The target is NrdR, a bacterial transcriptional repressor that controls ribonucleotide reductase genes; the chain used here may be only one domain of it.

Target sequence (NrdR): MRCPFCGNGDTQVKDSRPTEDSAAIRRRRFCPACNSRFTTFERVQLRDLVIVKKDGQRSAFDRDKLARSIRIACRKRPVDEDSIERIVNGIQRRLESSGDTEINSKAVGELVMEGLRGLDPVAYVRFASVYRNFREAKDFEDFVETLGGSAD

The binding site combines a greasy surface with many charges. Helix residues I72, A73, V122, V125, R126, F127, V130, F140, F143 and V144 supply most of the surface. Around them lie basic residues (K53, K54, K65, R68, R75, K76) and acidic ones (E136, E141, E145). The binder is an 89-residue helical minibinder that meets this site mainly through its first and fourth helices.

Starting binder sequence: SKKRKKKLINAVFEFFLAAVEIYAEFYDDESVYVLAEKLKKIFEDARENNLSIDEIERRTRKAISKVKDKKFFNDLFNDFIKIAKKIAQ

Computed backbone of the complex, before any changes:
Amino acid sequence: MRCPFCGNGDTQVKDSRPTEDSAAIRRRRFCPACNSRFTTFERVQLRDLVIVKKDGQRSAFDRDKLARSIRIACRKRPVDEDSIERIVNGIQRRLESSGDTEINSKAVGELVMEGLRGLDPVAYVRFASVYRNFREAKDFEDFVETLGGSAD
Amino acid sequence: SKKRKKKLINAVFEFFLAAVEIYAEFYDDESVYVLAEKLKKIFEDARENNLSIDEIERRTRKAISKVKDKKFFNDLFNDFIKIAKKIAQ
């Protein structure tokens, strides 16, 4: 890889480790021409994704924001980070393989709810409340019953 | 018991706060981040000073009045405040 500081093409990889989410490889690199050190990340890039919000505003798909919203839904729940990462990775792959370059944010939210339904019912109800669309009255009753159990 | 009811009511408001926080992160909406911070303070004060449900509602609706999509958040809060009032009966 070419050095970003001096342009030397003969830089060396000194260390390679997967990122915490395993979605990328982090590499420490050294340039022997100028003694610079720098870090590169290697990720799969299938396609650029644009999210269209309900007000028509467009933004790039932000994996970290999606993960944070799911982590909030899973707060104080017996859900590990690996399970959250699997949901996020699965959603990203489905969006990238769909053939669409612009994705409605509602469609992303529906995919999140599908993943959470199979993972944790409280996290599912928390996330579903963003849409004021509790699909079943039982989901809302389960929420109330969960609160009763947690209060003791 | 009165103590159990108070815990349940606080849990309802914590759930509403979580929903607002999820919305803010999912849509990356700055005004909703501000709302979430205001709600956090309101619900902390409610616990420390034993605020009535009516006072919590008043402060919460005032905070919601400052965001663009205030109809949505008022409607969402209606679902939660109804549960809190039912528990208090």

Each round mutates the template, meaning the best design so far, and a mutation is carried forward only if the result replaces that template. Structures and binding outcomes alike are computed from modeled complexes of binder and target, not measured.

Round one combines Y23Q in helix 1 with F80N in helix 4. The pair is predicted to weaken binding, so the template stays as it is. Binder Y23 hydrogen-bonds to target K54 and packs against K54 and V130; Q23 keeps only marginal contact with both. F80 has no steady contact to lose, and N80 just grazes F140. The smaller, non-aromatic side chain at 23 probably covers the target less well, though the pair doesn't isolate it.

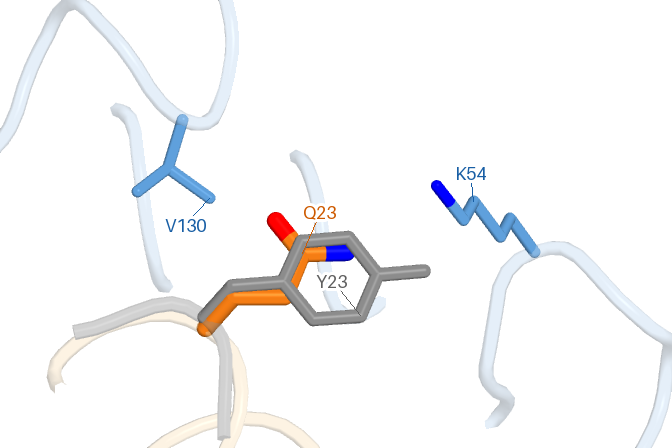
Y23Q beside target residues K54 and V130, with the old side chain in gray, the new one in orange and the target in blue. In every panel, a dashed line is a polar contact in that particular model; the description keeps to bonds found in a majority of the models.

Round two pairs F15M with A18S, both in helix 1. The result ranks worse, and the template is kept. F15 packs against target V125, R126 and F143, while M15 holds on to V125 alone. S18 gains contact with R126, where A18 only brushes I72 and R75. Nearby, L8 loses G148 and E21 loses I72. Reduced hydrophobic contact around position 15 is a plausible cause, but the serine may contribute.

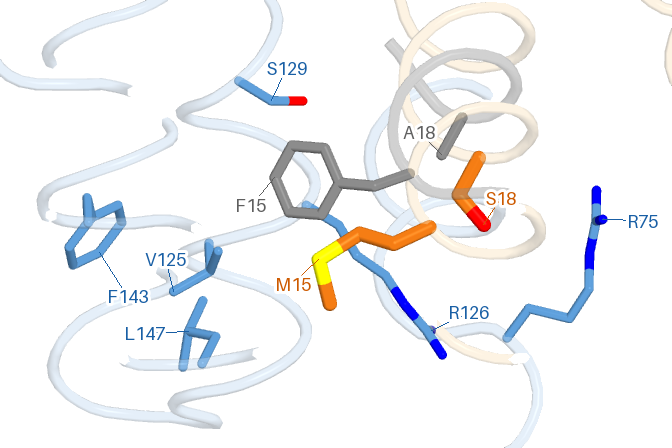
F15M and A18S near target residues V125, R126 and F143.

Round three makes one mutation, E25D, near the end of helix 1. It is expected to reduce affinity by a large margin, and the template is unchanged. E25 forms a salt bridge with target R68 and packs against R68, S69 and I72. D25 has the same charge and is one carbon shorter, yet the model can't place it reliably. The contacts therefore don't show why so small a change costs so much.

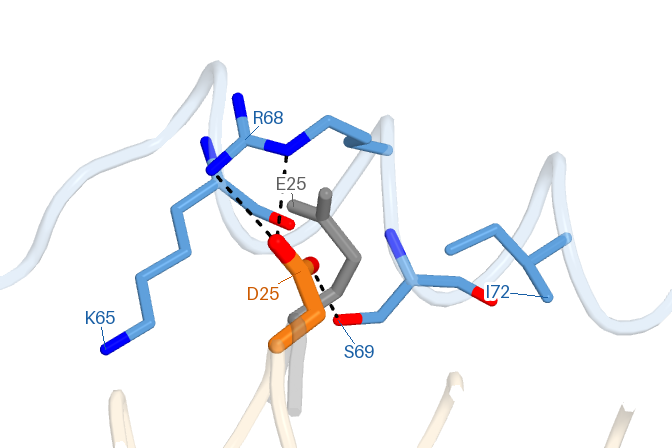
E25D near target residues K65, R68, S69 and I72.

Round four tests A19I, again in helix 1. The design is more likely to bind, by the model, and I19 joins the template. A19 scarcely meets target S129 and V130, whereas I19 packs against R126 and S129. Other contacts shift too: K7 now hydrogen-bonds to the backbone of G148 and Y27 reaches V130, while F15 trades F143 for F140 and D79 loses its salt bridge with R132. The larger hydrophobic side chain probably fills space that alanine leaves open.

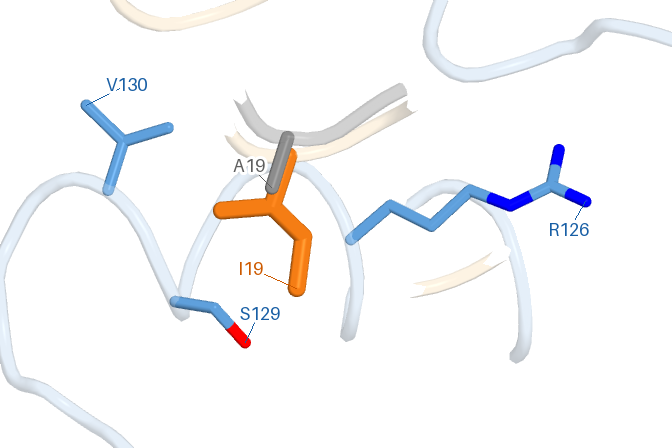
A19I near target residues R126, S129 and V130.

Round five changes two acidic binder residues: E21M in helix 1 and D28Y in the loop after it. Together they are predicted to diminish binding, and the template stands. M21 still packs against target I72 but gives up the salt bridge with R75. Y28 gives up a salt bridge with K65, gaining contact with S59, D62 and K65 and a hydrogen bond to the backbone of D62. Losing two negative charges beside basic residues may explain the drop; which loss matters more is unknown.

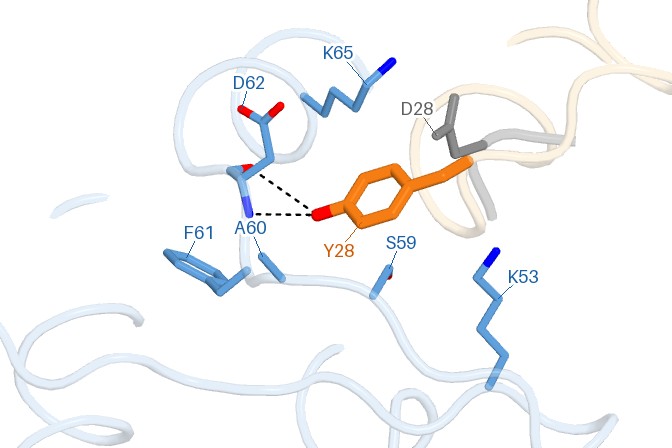
D28Y near target residues S59, D62 and K65.

Round six mutates neighbors at the end of helix 1, E25N and F26Q. The pair is predicted to strengthen binding, and both enter the template. N25 replaces the salt bridge to target R68 with hydrogen bonds to R68, S69 and the backbone of K65, and its own backbone also bonds to K65. F26 packs broadly, touching L66, V108 and F127 among others; Q26 keeps F127 and hydrogen-bonds to S69 and Y131. The polar amides probably suit the polar groups here. N25 is about as short as the D25 of round three, so length alone can't explain that earlier loss.

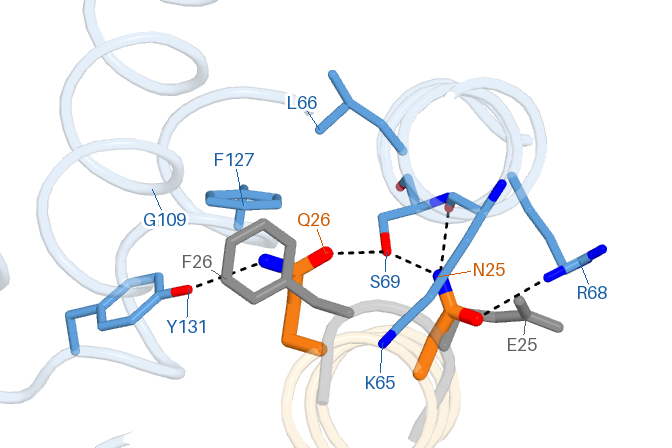
E25N and F26Q near target residues K65, R68, S69, F127 and Y131.

Round seven joins K7R, early in helix 1, with D79A in helix 4. This version ranks better and becomes the template. K7 forms a salt bridge with target D152, while R7 hydrogen-bonds to the backbone of G148. D79 pairs with R135 and packs against F140; A79 keeps F140 and adds E136. F15 also gains V144, A18 gains R126 and K82 gains A137. Removing a negative charge close to E136 may help, but the two mutations aren't separated here.

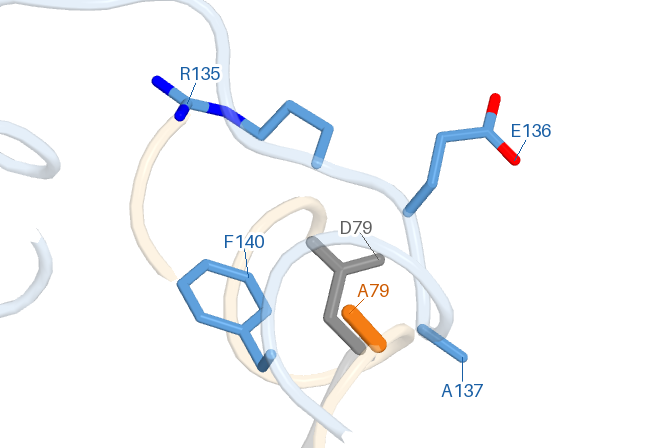
D79A near target residues R135, E136 and F140.

Round eight is the single mutation Y23F. Predicted affinity is essentially unchanged, so the template remains. Both side chains pack against target V130. In this template Y23 no longer hydrogen-bonds to K54, which probably explains why removing its hydroxyl makes little difference.

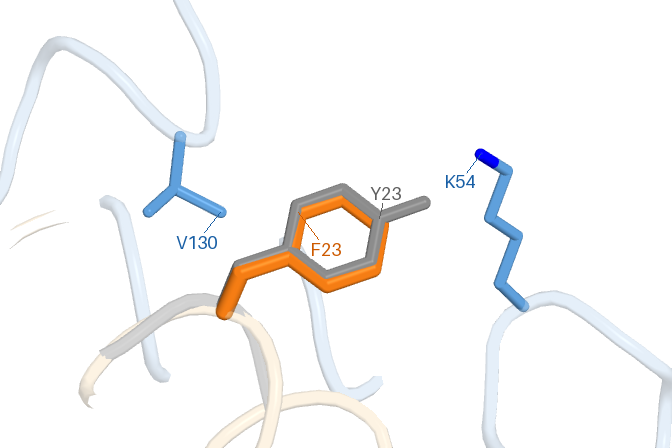
Y23F near target residues K54 and V130.

Round nine changes helix 4 at two places, F80Y and I83R. The design is less likely to bind, by the model, and the template is retained. Y80 packs against target F140 just as F80 does. I83 packs against A137, F140 and E141, whereas R83 keeps only E141 and adds a salt bridge with E145. R4 gains contacts with G148 and V12 gains F140, but F15 loses V144, A18 loses R126 and L76 loses F140. The new charge probably doesn't make up for the lost hydrophobic contact, though F80Y can't be excluded.

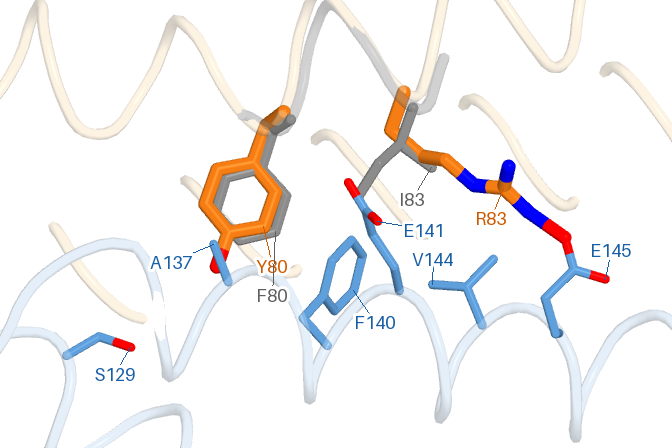
F80Y and I83R near target residues A137, F140, E141 and E145.

Round ten couples Y23L in helix 1 with D75G in helix 4. The pair ranks far worse, and the template is not replaced. Y23 packs against target V130 and D75 makes only slight contact with R135; neither L23 nor G75 is placed reliably. The missing aromatic ring at 23 may matter, but the glycine could be just as responsible.

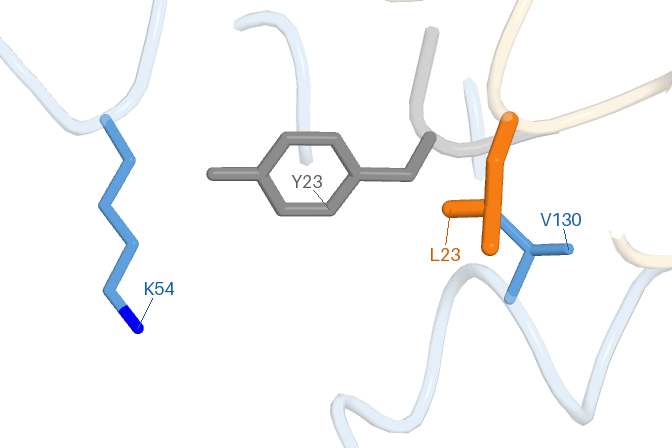
Y23L near target residues K54 and V130.

Round eleven makes L76K in helix 4. Binding is predicted to stay about the same, and the template carries on unchanged. Binder L76 packs against target F140. Binder K76 leaves F140, packs against S129 and F134, and hydrogen-bonds to the backbone of S129, R132 and F134. The new polar contacts may roughly offset the lost hydrophobic one.

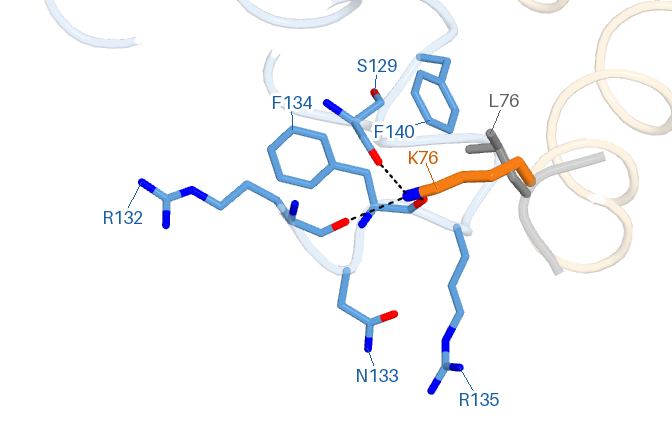
L76K near target residues S129, R132, F134 and F140.

Round twelve returns to F15M, now with D75E in helix 4. The model sees no real difference in affinity, and the template holds. F15 packs against target V122, V125, R126, F140, F143 and V144; M15 keeps V125, R126 and F143. E75 forms a salt bridge with R135, which D75 hardly contacts. That added charge pairing may compensate for the smaller hydrophobic contact.

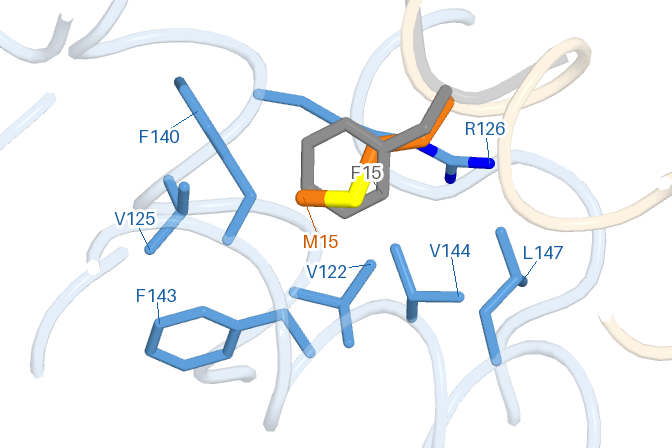
F15M near target residues V122, V125, R126, F140, F143 and V144.

Round thirteen combines I19S in helix 1 with F72E in helix 4. Together they are expected to reduce affinity sharply, and the template is kept. I19 packs against target R126 and S129, while S19 has only a hydrogen bond to S129. F72 packs against R135, but E72 finds no steady partner. L8, V12 and F15 each lose a contact as well. Lost hydrophobic bulk probably matters, though the pair can't say at which position.

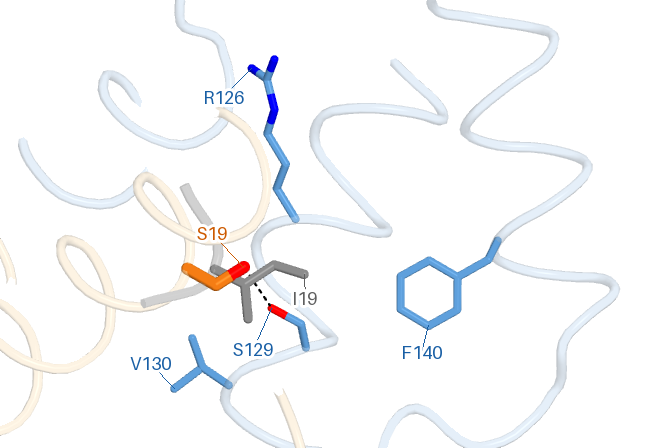
I19S near target residues R126 and S129.

Round fourteen places F15E and E21S together in helix 1. The change is predicted to weaken binding greatly, and the template stays. E15 forms a salt bridge with target R126 but abandons V122, V125, F140, F143 and V144. S21 keeps I72 and loses the salt bridge with R75, which E14 picks up instead. K86 also loses its salt bridge with E141. A charged side chain is probably a poor match for so hydrophobic a pocket, although E21S may add to the loss.

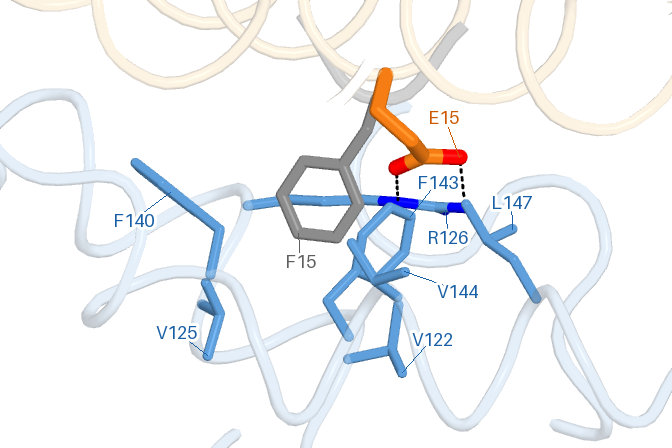
F15E near target residues V122, V125, R126, F140, F143 and V144.

Round fifteen tests R7P alone. Predicted binding barely moves, and the template is not replaced. R7 hydrogen-bonds to the backbone of target G148, and P7 makes no steady contact. L8 gains V144 while A18 loses R126. The lone hydrogen bond at position 7 probably contributes little.

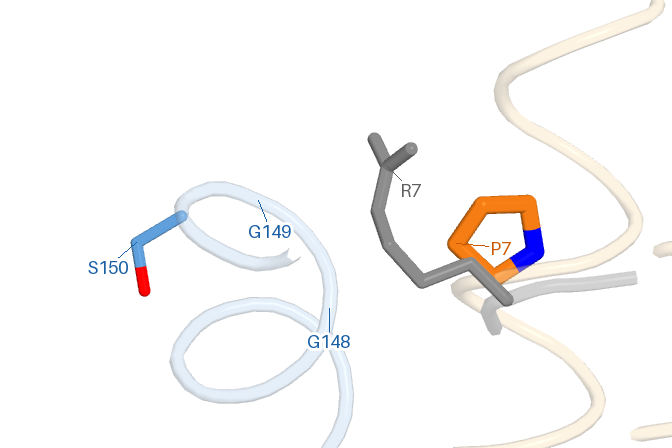
R7P near target residues G148 and G149.

The best design overall is the round-seven template, which carries K7R, A19I, E25N, F26Q and D79A. It is predicted to bind far more strongly than the starting design.

Final binder sequence: SKKRKKRLINAVFEFFLAIVEIYANQYDDESVYVLAEKLKKIFEDARENNLSIDEIERRTRKAISKVKDKKFFNDLFNAFIKIAKKIAQ

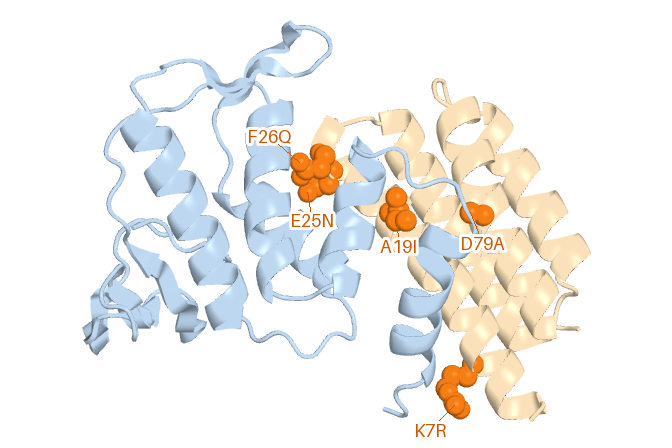
The whole final complex, with the target in pale blue, the binder in pale orange and the side chains that differ from the start as orange spheres.

What this target wants, as far as the predictions go, is a first helix with a hydrophobic face. Position 15 favors a large hydrophobic side chain against V125, R126 and F143: phenylalanine serves well, methionine gives mixed results, and glutamate appears in a design that does far worse. Position 19 favors isoleucine over alanine, the clearest single gain, and serine there coincides with a large loss. Position 23 favors an aromatic ring against V130. Tyrosine and phenylalanine are interchangeable, while glutamine and leucine appear only in weaker pairs.

At the end of that helix, the predictions favor amides at 25 and 26, facing K65, S69 and Y131, though they are tested only together. Aspartate at 25 is best avoided. Acids at 21 and 28 look worth keeping near the target's basic residues, but the evidence again comes from combined mutations.

Helix 4 leans on F140. Isoleucine at 83 looks better than arginine, with some doubt because F80Y came with it, and alanine at 79 is favored, though it arrived with K7R. Positions 7 and 76 are tolerant: proline at 7 and lysine at 76 change little. The main thing to avoid is trading hydrophobic contact for a lone charge or hydrogen bond, since new polar contacts make up for that loss only in some places.